Side-chain edits to a minibinder against a bacterial lipocalin-like protein

The binder covers a surface of strands and loops on a bacterial lipocalin-like domain-containing protein, together with part of the target's N-terminal segment. Phenylalanines and other nonpolar residues lie there among glutamines and asparagines. All structures and binding outcomes described here are computed, not measured.

Target sequence: MKNLFHSLALALVLMPAVASAQASLTPADAGDFMGTWTLTLDSPQGPFEQTLVLKDKAGKVVAEMTSQMQPDVQEVTDVSKDQESLVLKFAGNFQGNPFDAVITVSPDGADKAKVLFDINGGQFSMSGTGAKKR

Starting binder, with 88 residues in three helices: SEEDRRRKLLAKLVVLAFAAQALIARAKRAFEETGNEEVYRKLKRFYRESIDRLFRRLANPGFDVEDLEREYERADRDYERLRREFNQ

Predicted structure:
């Protein structure tokens, strides 16, 4: 954890803030969304992957996100459903620059989804796909 | 407005930072597998000198949004050059 950690340690701090809303979505309401998803997002710099795990935590759905660069699990507690789509809301901070994000996961066949990743109220958006791991 | 431009620039920089972090992780694995540290070292330096610098400037009062937008465009081009170098 030496030089690399020091160089990149403060690059991305995605913390569930005290102000993060706790959603009331139940595992039953989440249905087939529960489990592990690989999200592949199309960005101007090329595709990248996020792992999204929807879990039952004391009767409520929470999401855990990880990537290869961020091995620490980020917990997202603001998880809701809008019609047929799963909606995850979270906030982050890069060196004193707060931002907000919304991930929308919309079913697109068995174990597949369309994904939209909005940053700062959609000032920038990325689209992609999701695949559920069985 | 300038605040709208700032929020958009920040969002774009966040995405560039995500992409760079992912590429650094891939380059680290390649270095561990082959012993060739060159691209991994270049990417870490790029992140510190370009991406971290942009975040610091965005957080600093009195920034000039047009200047930061130009700096972002340079960083984006540098990222693409390094990504291509890694994929060779």
């Amino acid at each position: 954890m030496k030089n690399l950690f020091h160089s990149l340690a403060l690059a991305l701090v995605l913390m569930p803030a005290v102000a993060s809303a706790q959603a009331s979505l139940t595992p039953a309401d989440a249905g087939d969304f529960m489990g592990t998803w690989t999200l592949t997002l199309d960005s101007p710099q090329g595709p990248f992957e996020q792992t999204l795990v929807l879990k039952d935590k004391a009767g409520k759905v929470v999401a855990e996100m990880t990537s290869q660069m961020q091995p620490d699990v980020q917990e997202v507690t603001d998880v809701s459903k809008d019609q047929e789509s799963l909606v995850l809301k979270f906030a982050g901070n890069f060196q004193g620059n707060p931002f907000d994000a919304v991930i929308t996961v919309s079913p697109d066949g068995a174990d597949k989804a369309k994904v939209l990743f909005d940053i700062n109220g959609g000032q920038f958006s990325m689209s992609g796909t999701g695949a559920k791991k069985r | 407005s300038e605040e709208d431009r700032r929020r958009k620039l920040l969002a774009k920089l966040v995405v560039l930072a995500f992409a760079a972090q992912a590429l650094i992780a891939r380059a680290k694995r390649a270095f561990e597998e082959t012993g060739n540290e060159e691209v991994y070292r270049k990417l870490k330096r790029f992140y510190r000198e370009s991406i971290d610098r942009l975040f610091r400037r965005l957080a600093n009062p009195g920034f000039d949004v047009e200047d930061l937008e130009r700096e972002y465009e340079r960083a984006d081009r540098d990222y693409e050059r390094l990504r291509r170098e890694f994929n060779q």

Each trial is compared with the parent sequence, the highest-ranked design up to that point. Edited residues always belong to the binder, and an edit is carried forward only where stated.

Trial 1 changes Val15 to Tyr and Phe55 to His. Val15 lies against target Phe124 and Met126, while Phe55 meets target Phe94, Gln95 and Asn97. The variant ranks far worse, and its position on the target is uncertain. Crowding by tyrosine or the greater polarity of histidine could be responsible.

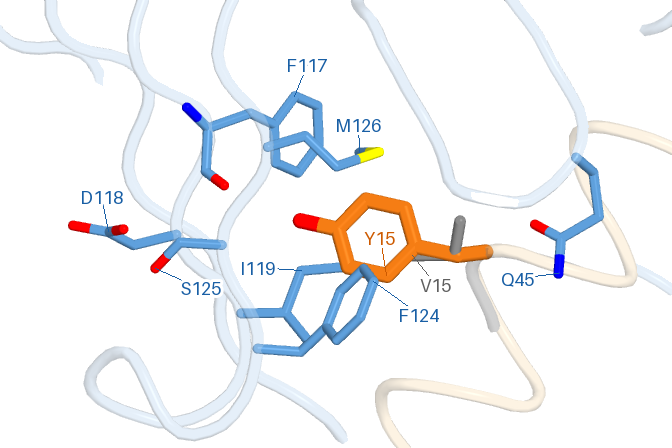
Val15 to Tyr is overlaid on the parent's pose near target Phe124 and Met126, with the old side chain gray, the new one orange and target residues blue. Only one of the repeated predictions is pictured each time, with dashes for its possible hydrogen bonds; the description keeps to bonds found in a majority of the models.

Trial 2 changes Leu10 to Phe, where the leucine rests against target Asn97. This scores far below the parent sequence. No reliable binding geometry emerges, suggesting that a rigid ring fits poorly in the space leucine occupies.

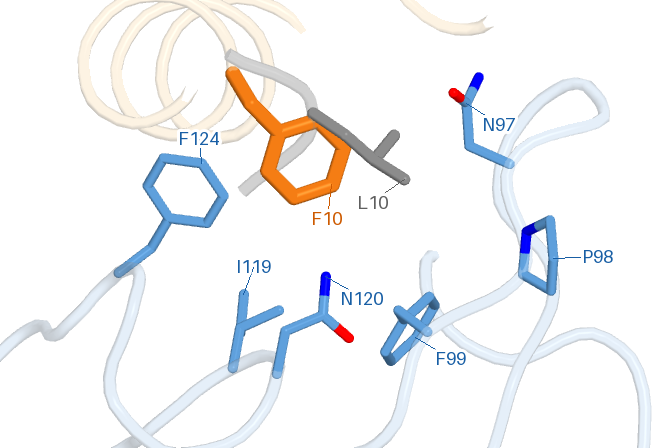
Leu10 to Phe is shown with target Asn97, Pro98 and Phe99.

In trial 3 the edit is Ala19 to Thr, at a contact with target Gln45. The ranking is essentially unchanged. Threonine keeps that contact and hydrogen-bonds to target Ser43, but binder Tyr79 loses its bond to the Gln45 backbone, so gains and losses may cancel.

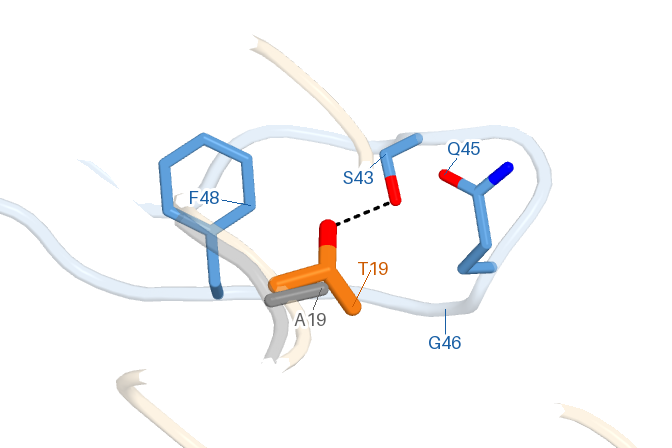
Ala19 to Thr appears beside target Ser43 and Gln45.

Trial 4 combines Ala11 to Lys with Leu16 to Tyr, replacing residues that touch target Ile119 and Gln45, respectively. The calculation strongly disfavors the pair and yields no dependable pose. A long, charged side chain may be hard to bury against isoleucine, although the tyrosine could also contribute.

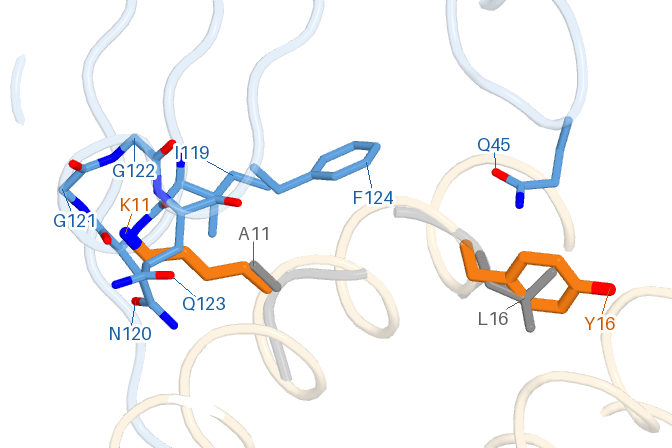
Ala11 to Lys and Leu16 to Tyr are overlaid on the parent's pose near target Ile119 and Gln45.

Trial 5 pairs Val15 to Lys, at the contact with target Phe124 and Met126, with Tyr40 to Phe, at a position with no persistent target contact. By the model, the variant is far less likely to bind, and its placement is unresolved. Lysine, like the earlier tyrosine, may be too large and polar for this pocket, but neither is tested alone.

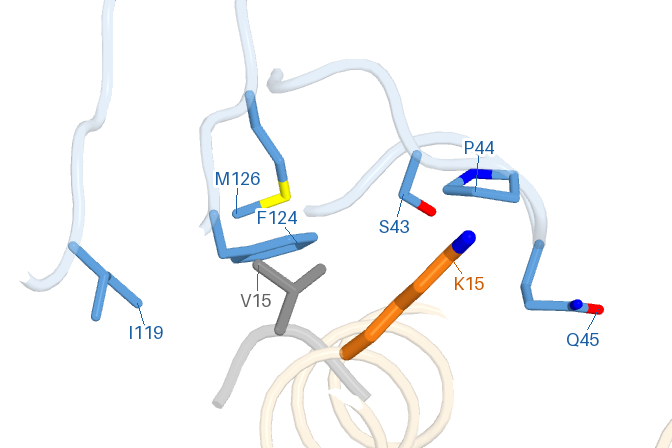
Val15 to Lys is drawn with target Phe124 and Met126.

Trial 6 changes Arg7 to Leu and Leu16 to Thr. Arg7 forms a salt bridge with target Asp100 and hydrogen-bonds with target Asn120, and Leu16 touches target Gln45. The pair comes out far behind in the prediction, without a trustworthy complex. Leucine cannot form the salt bridge and threonine offers less nonpolar surface, so either edit could matter.

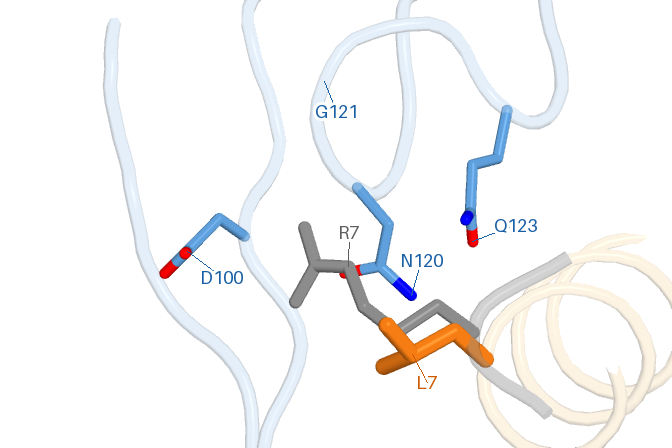
Arg7 to Leu is shown near target Asp100 and Asn120.

Trial 7 makes two edits in the second helix, Tyr47 to Thr and Leu58 to Phe. Tyr47 contacts target Leu8, and Leu58 only grazes target Asn97. The variant scores about level with the parent sequence. Thr47 meets target Leu10 instead and Phe58 remains marginal, suggesting that these positions are permissive.

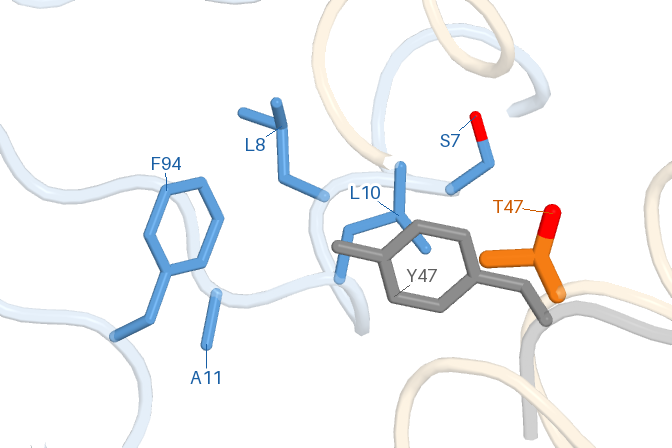
Tyr47 to Thr appears with target Leu8 and Leu10.

Trial 8 combines Leu16 to Pro, next to target Gln45, with Arg26 to Tyr, which replaces a residue lacking any lasting target contact. It ranks far worse, and the model cannot place it with confidence. Proline may disrupt the first helix. Leucine's own packing could also matter, since all three variants replacing it fare badly, though each carries a second edit.

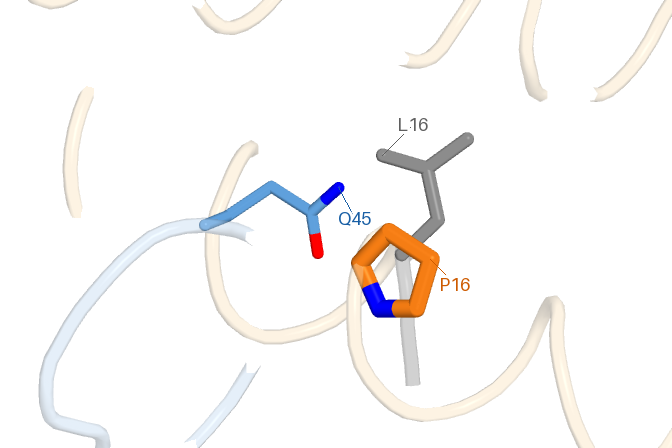
Leu16 to Pro is drawn beside target Gln45.

Trial 9 changes Ala25 to Leu, where alanine faces target Gln68 and Met69. The edit is favored by the calculation and enters the parent sequence. Leucine keeps both partners, and its greater length probably covers this loop more fully. Elsewhere, binder Ala22 gains contact with target Phe48 and binder Tyr72 and Arg83 engage target Gln45, while binder Tyr47 leaves target Leu8.

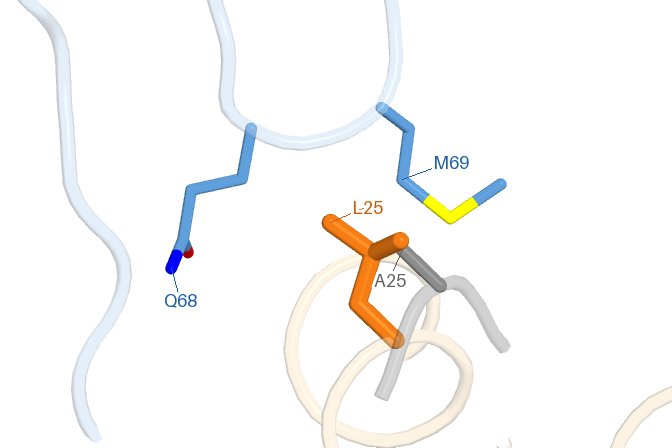
Ala25 to Leu is shown with target Gln68 and Met69.

In trial 10 the edit is Tyr79 to Phe, at a third-helix contact with target Gln45. The prediction hardly moves. Phenylalanine preserves the contact, so the hydroxyl appears dispensable.

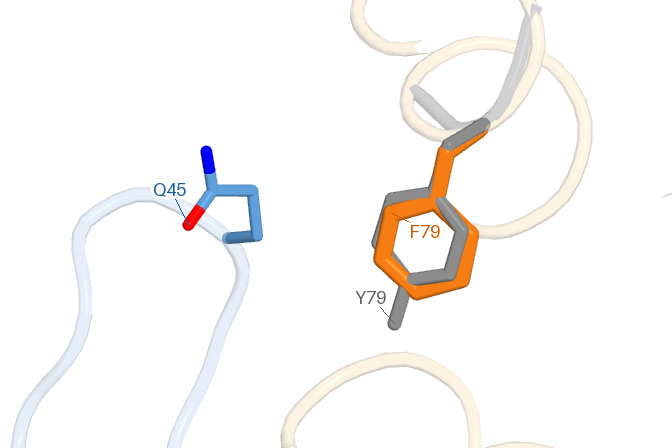
Tyr79 to Phe is shown near target Gln45, with the old binder overlaid on the new pose.

Trial 11 changes Phe18 to Leu and Ala19 to Val. Phe18 touches target Phe48 and Phe94, and Ala19 touches target Gln45. The variant scores below the parent sequence. Both new residues contact Phe48, but position 18 no longer reaches Phe94, and binder Leu25 loses target Met69. Because valine resembles the tolerated threonine in shape, the missing aromatic bridge is the likelier cause, though this is not isolated.

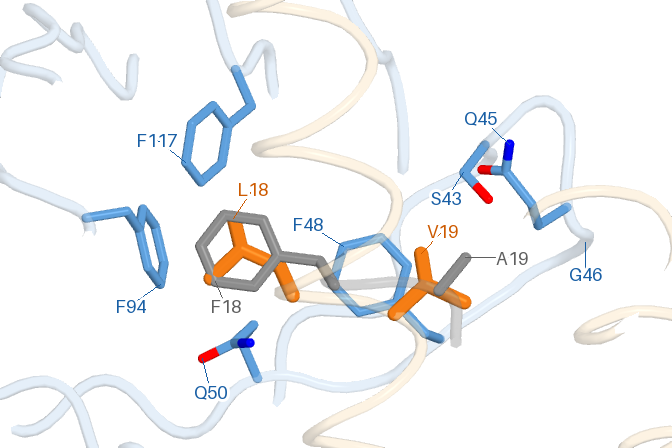
Phe18 to Leu and Ala19 to Val appear with target Gln45, Phe48 and Phe94.

Trial 12 pairs Arg6 to Phe with Lys8 to Ile. Arg6 brushes target Asn97, while Lys8 lies along target Gln123 and shares a backbone hydrogen bond with it. The model rates this variant far less likely to bind and finds no convincing pose. Two hydrophobic replacements may suit these polar neighbors poorly.

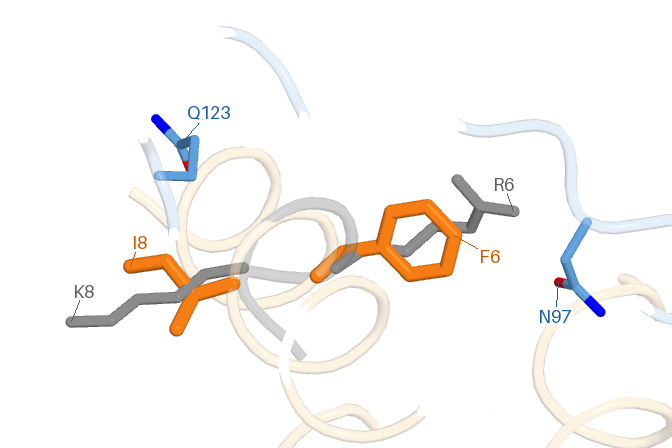
Arg6 to Phe and Lys8 to Ile are drawn with target Asn97 and Gln123.

Trial 13 changes Ala59 to Tyr, at a backbone hydrogen bond with target Asn97. The two designs rank about equally. The bond persists and tyrosine adds contact with target Gly96, consistent with an interaction that depends little on the side chain.

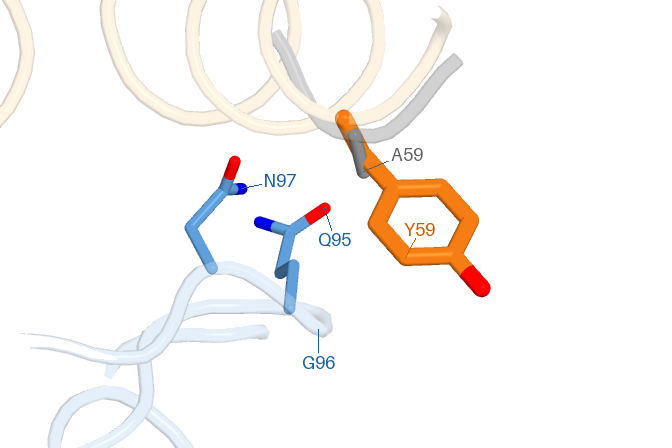
Ala59 to Tyr is shown near target Gly96 and Asn97, with the old binder overlaid on the new pose.

Trial 14 combines Tyr79 to Val with Glu80 to Met. Tyr79 touches target Gln45, whereas Glu80 has no consistent partner on the target. The pair comes out ahead in the prediction, and both edits join the parent sequence. Val79 and Met80 each contact Gln45, binder Arg83 releases it, and binder Val15 gains target Ser43. The two nonpolar side chains may cradle the glutamine more closely, but their contributions cannot be separated.

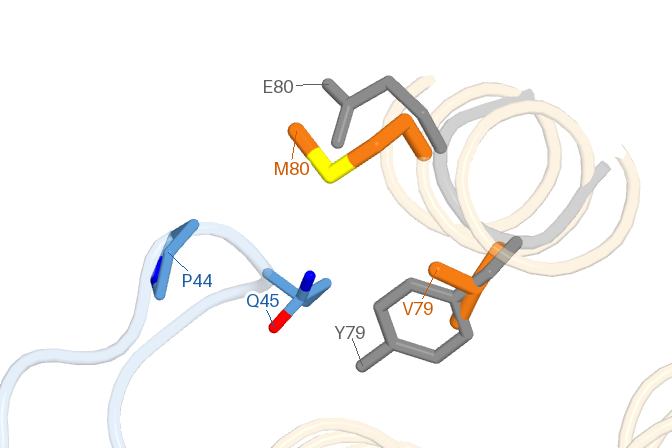
Tyr79 to Val and Glu80 to Met are shown by target Pro44 and Gln45, with the old binder overlaid on the new pose.

Trial 15 changes Ala11 to Gly, removing the methyl group that rests on target Ile119. It ranks far worse. Glycine only skims target Ile119, Asn120 and Phe124, and binder Asp4 and Lys8 lose their backbone hydrogen bonds with target Gln123. The methyl probably fills a small space while also stabilizing the helix.

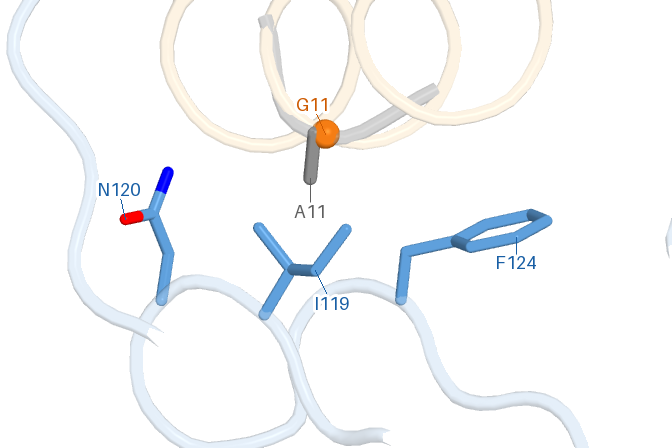
Ala11 to Gly appears with target Ile119, Asn120 and Phe124.

Trial 16 again changes Ala11 to Gly at target Ile119, now with Arg48 to Glu, where the arginine has no regular target contact. The result scores far below the parent sequence. Gly11 again makes only faint contacts, and Glu48 just reaches target Ser7. Given the previous trial, the glycine seems sufficient to explain the drop.

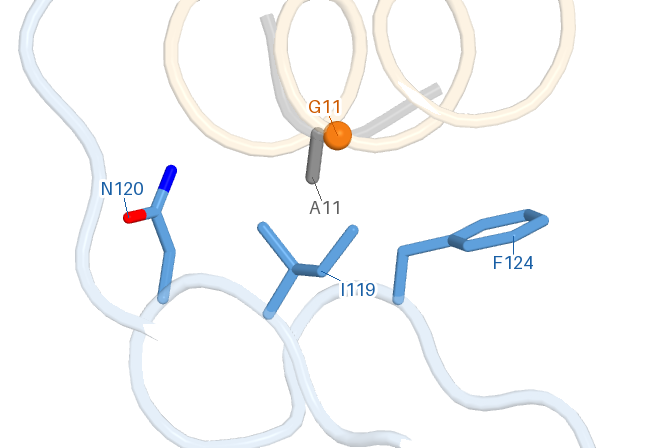
Ala11 to Gly in this variant is drawn with target Ile119, Asn120 and Phe124.

In trial 17 the edit is Leu25 to Glu, facing target Gln68 and Met69. The calculation has no clear preference. Glutamate retains Gln68 but loses Met69, suggesting that the earlier gain over alanine owes more to reach than to hydrophobicity.

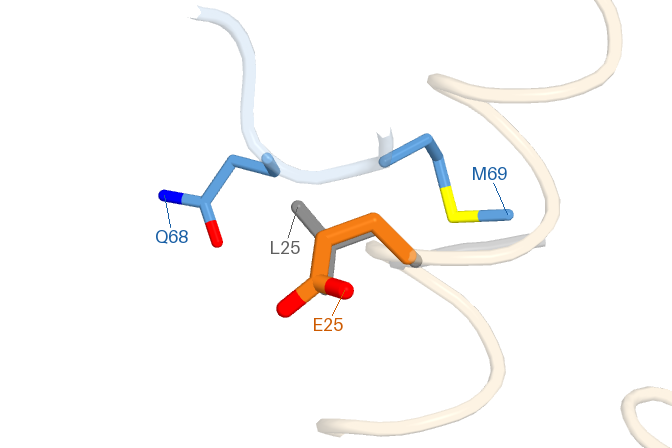
Leu25 to Glu is shown beside target Gln68 and Met69.

Trial 18 changes Asp76 to Ser, at a hydrogen bond with target Gln45. The variant comes out roughly even. Serine maintains the bond, so a negative charge seems unnecessary. Contacts also shift along the first helix, where binder Arg7 disengages from target Asn120.

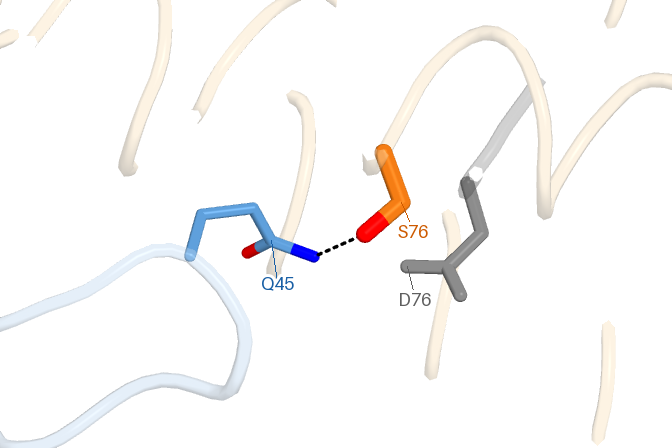
Asp76 to Ser is drawn with target Gln45.

Trial 19 changes Val14 to Ile, where valine nestles among target Phe94, Phe99 and Ile119. The ranking stays about the same. Isoleucine keeps both phenylalanines but loses Ile119, so the extra carbon appears to be accommodated without benefit.

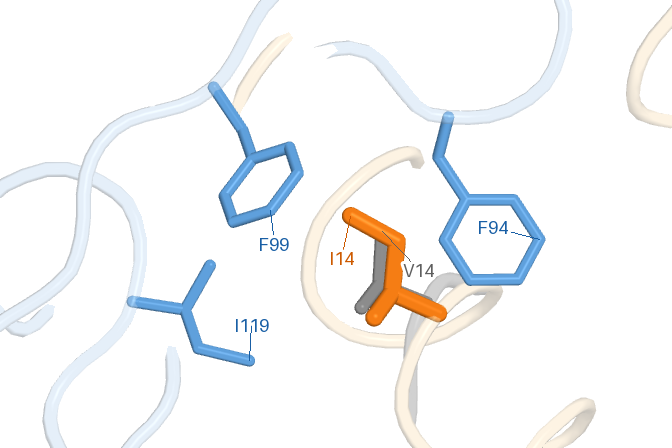
Val14 to Ile appears among target Phe94, Phe99 and Ile119.

The best design overall is that of trial 14, carrying Ala25 to Leu, Tyr79 to Val and Glu80 to Met. It ranks far better than the starting binder, and its interface is predicted with confidence.

Final sequence: SEEDRRRKLLAKLVVLAFAAQALILRAKRAFEETGNEEVYRKLKRFYRESIDRLFRRLANPGFDVEDLEREYERADRDVMRLRREFNQ

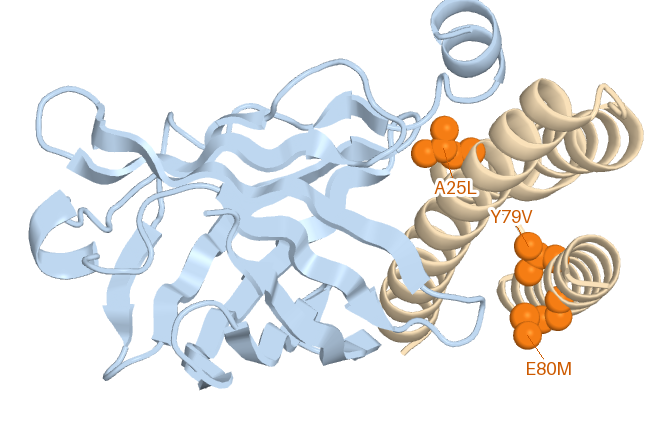
The final complex shows the target in pale blue, the binder in pale orange and the side chains that differ from the start as orange spheres.

The predictions favor a first helix fitted closely to the target's nonpolar patch. On the binder, this means alanine at 11 against target Ile119, valine or isoleucine at 14 against target Phe94 and Phe99, and leucine at 10 beside target Asn97. Less certainly, because the evidence comes from paired edits, they favor keeping Val15 against target Phe124 and Met126, Phe18 between target Phe48 and Phe94, and Leu16, Phe55 and the basic residues at 6 to 8.

At the edges, the model prefers a side chain longer than alanine at binder position 25, facing target Gln68. Around target Gln45 it favors binder Val79 and Met80 together, and accepts aspartate or serine as the hydrogen-bonding partner at 76. The edits to avoid are glycine at 11 and phenylalanine at 10, and probably also large or charged residues at 11 and 15 and proline within the first helix.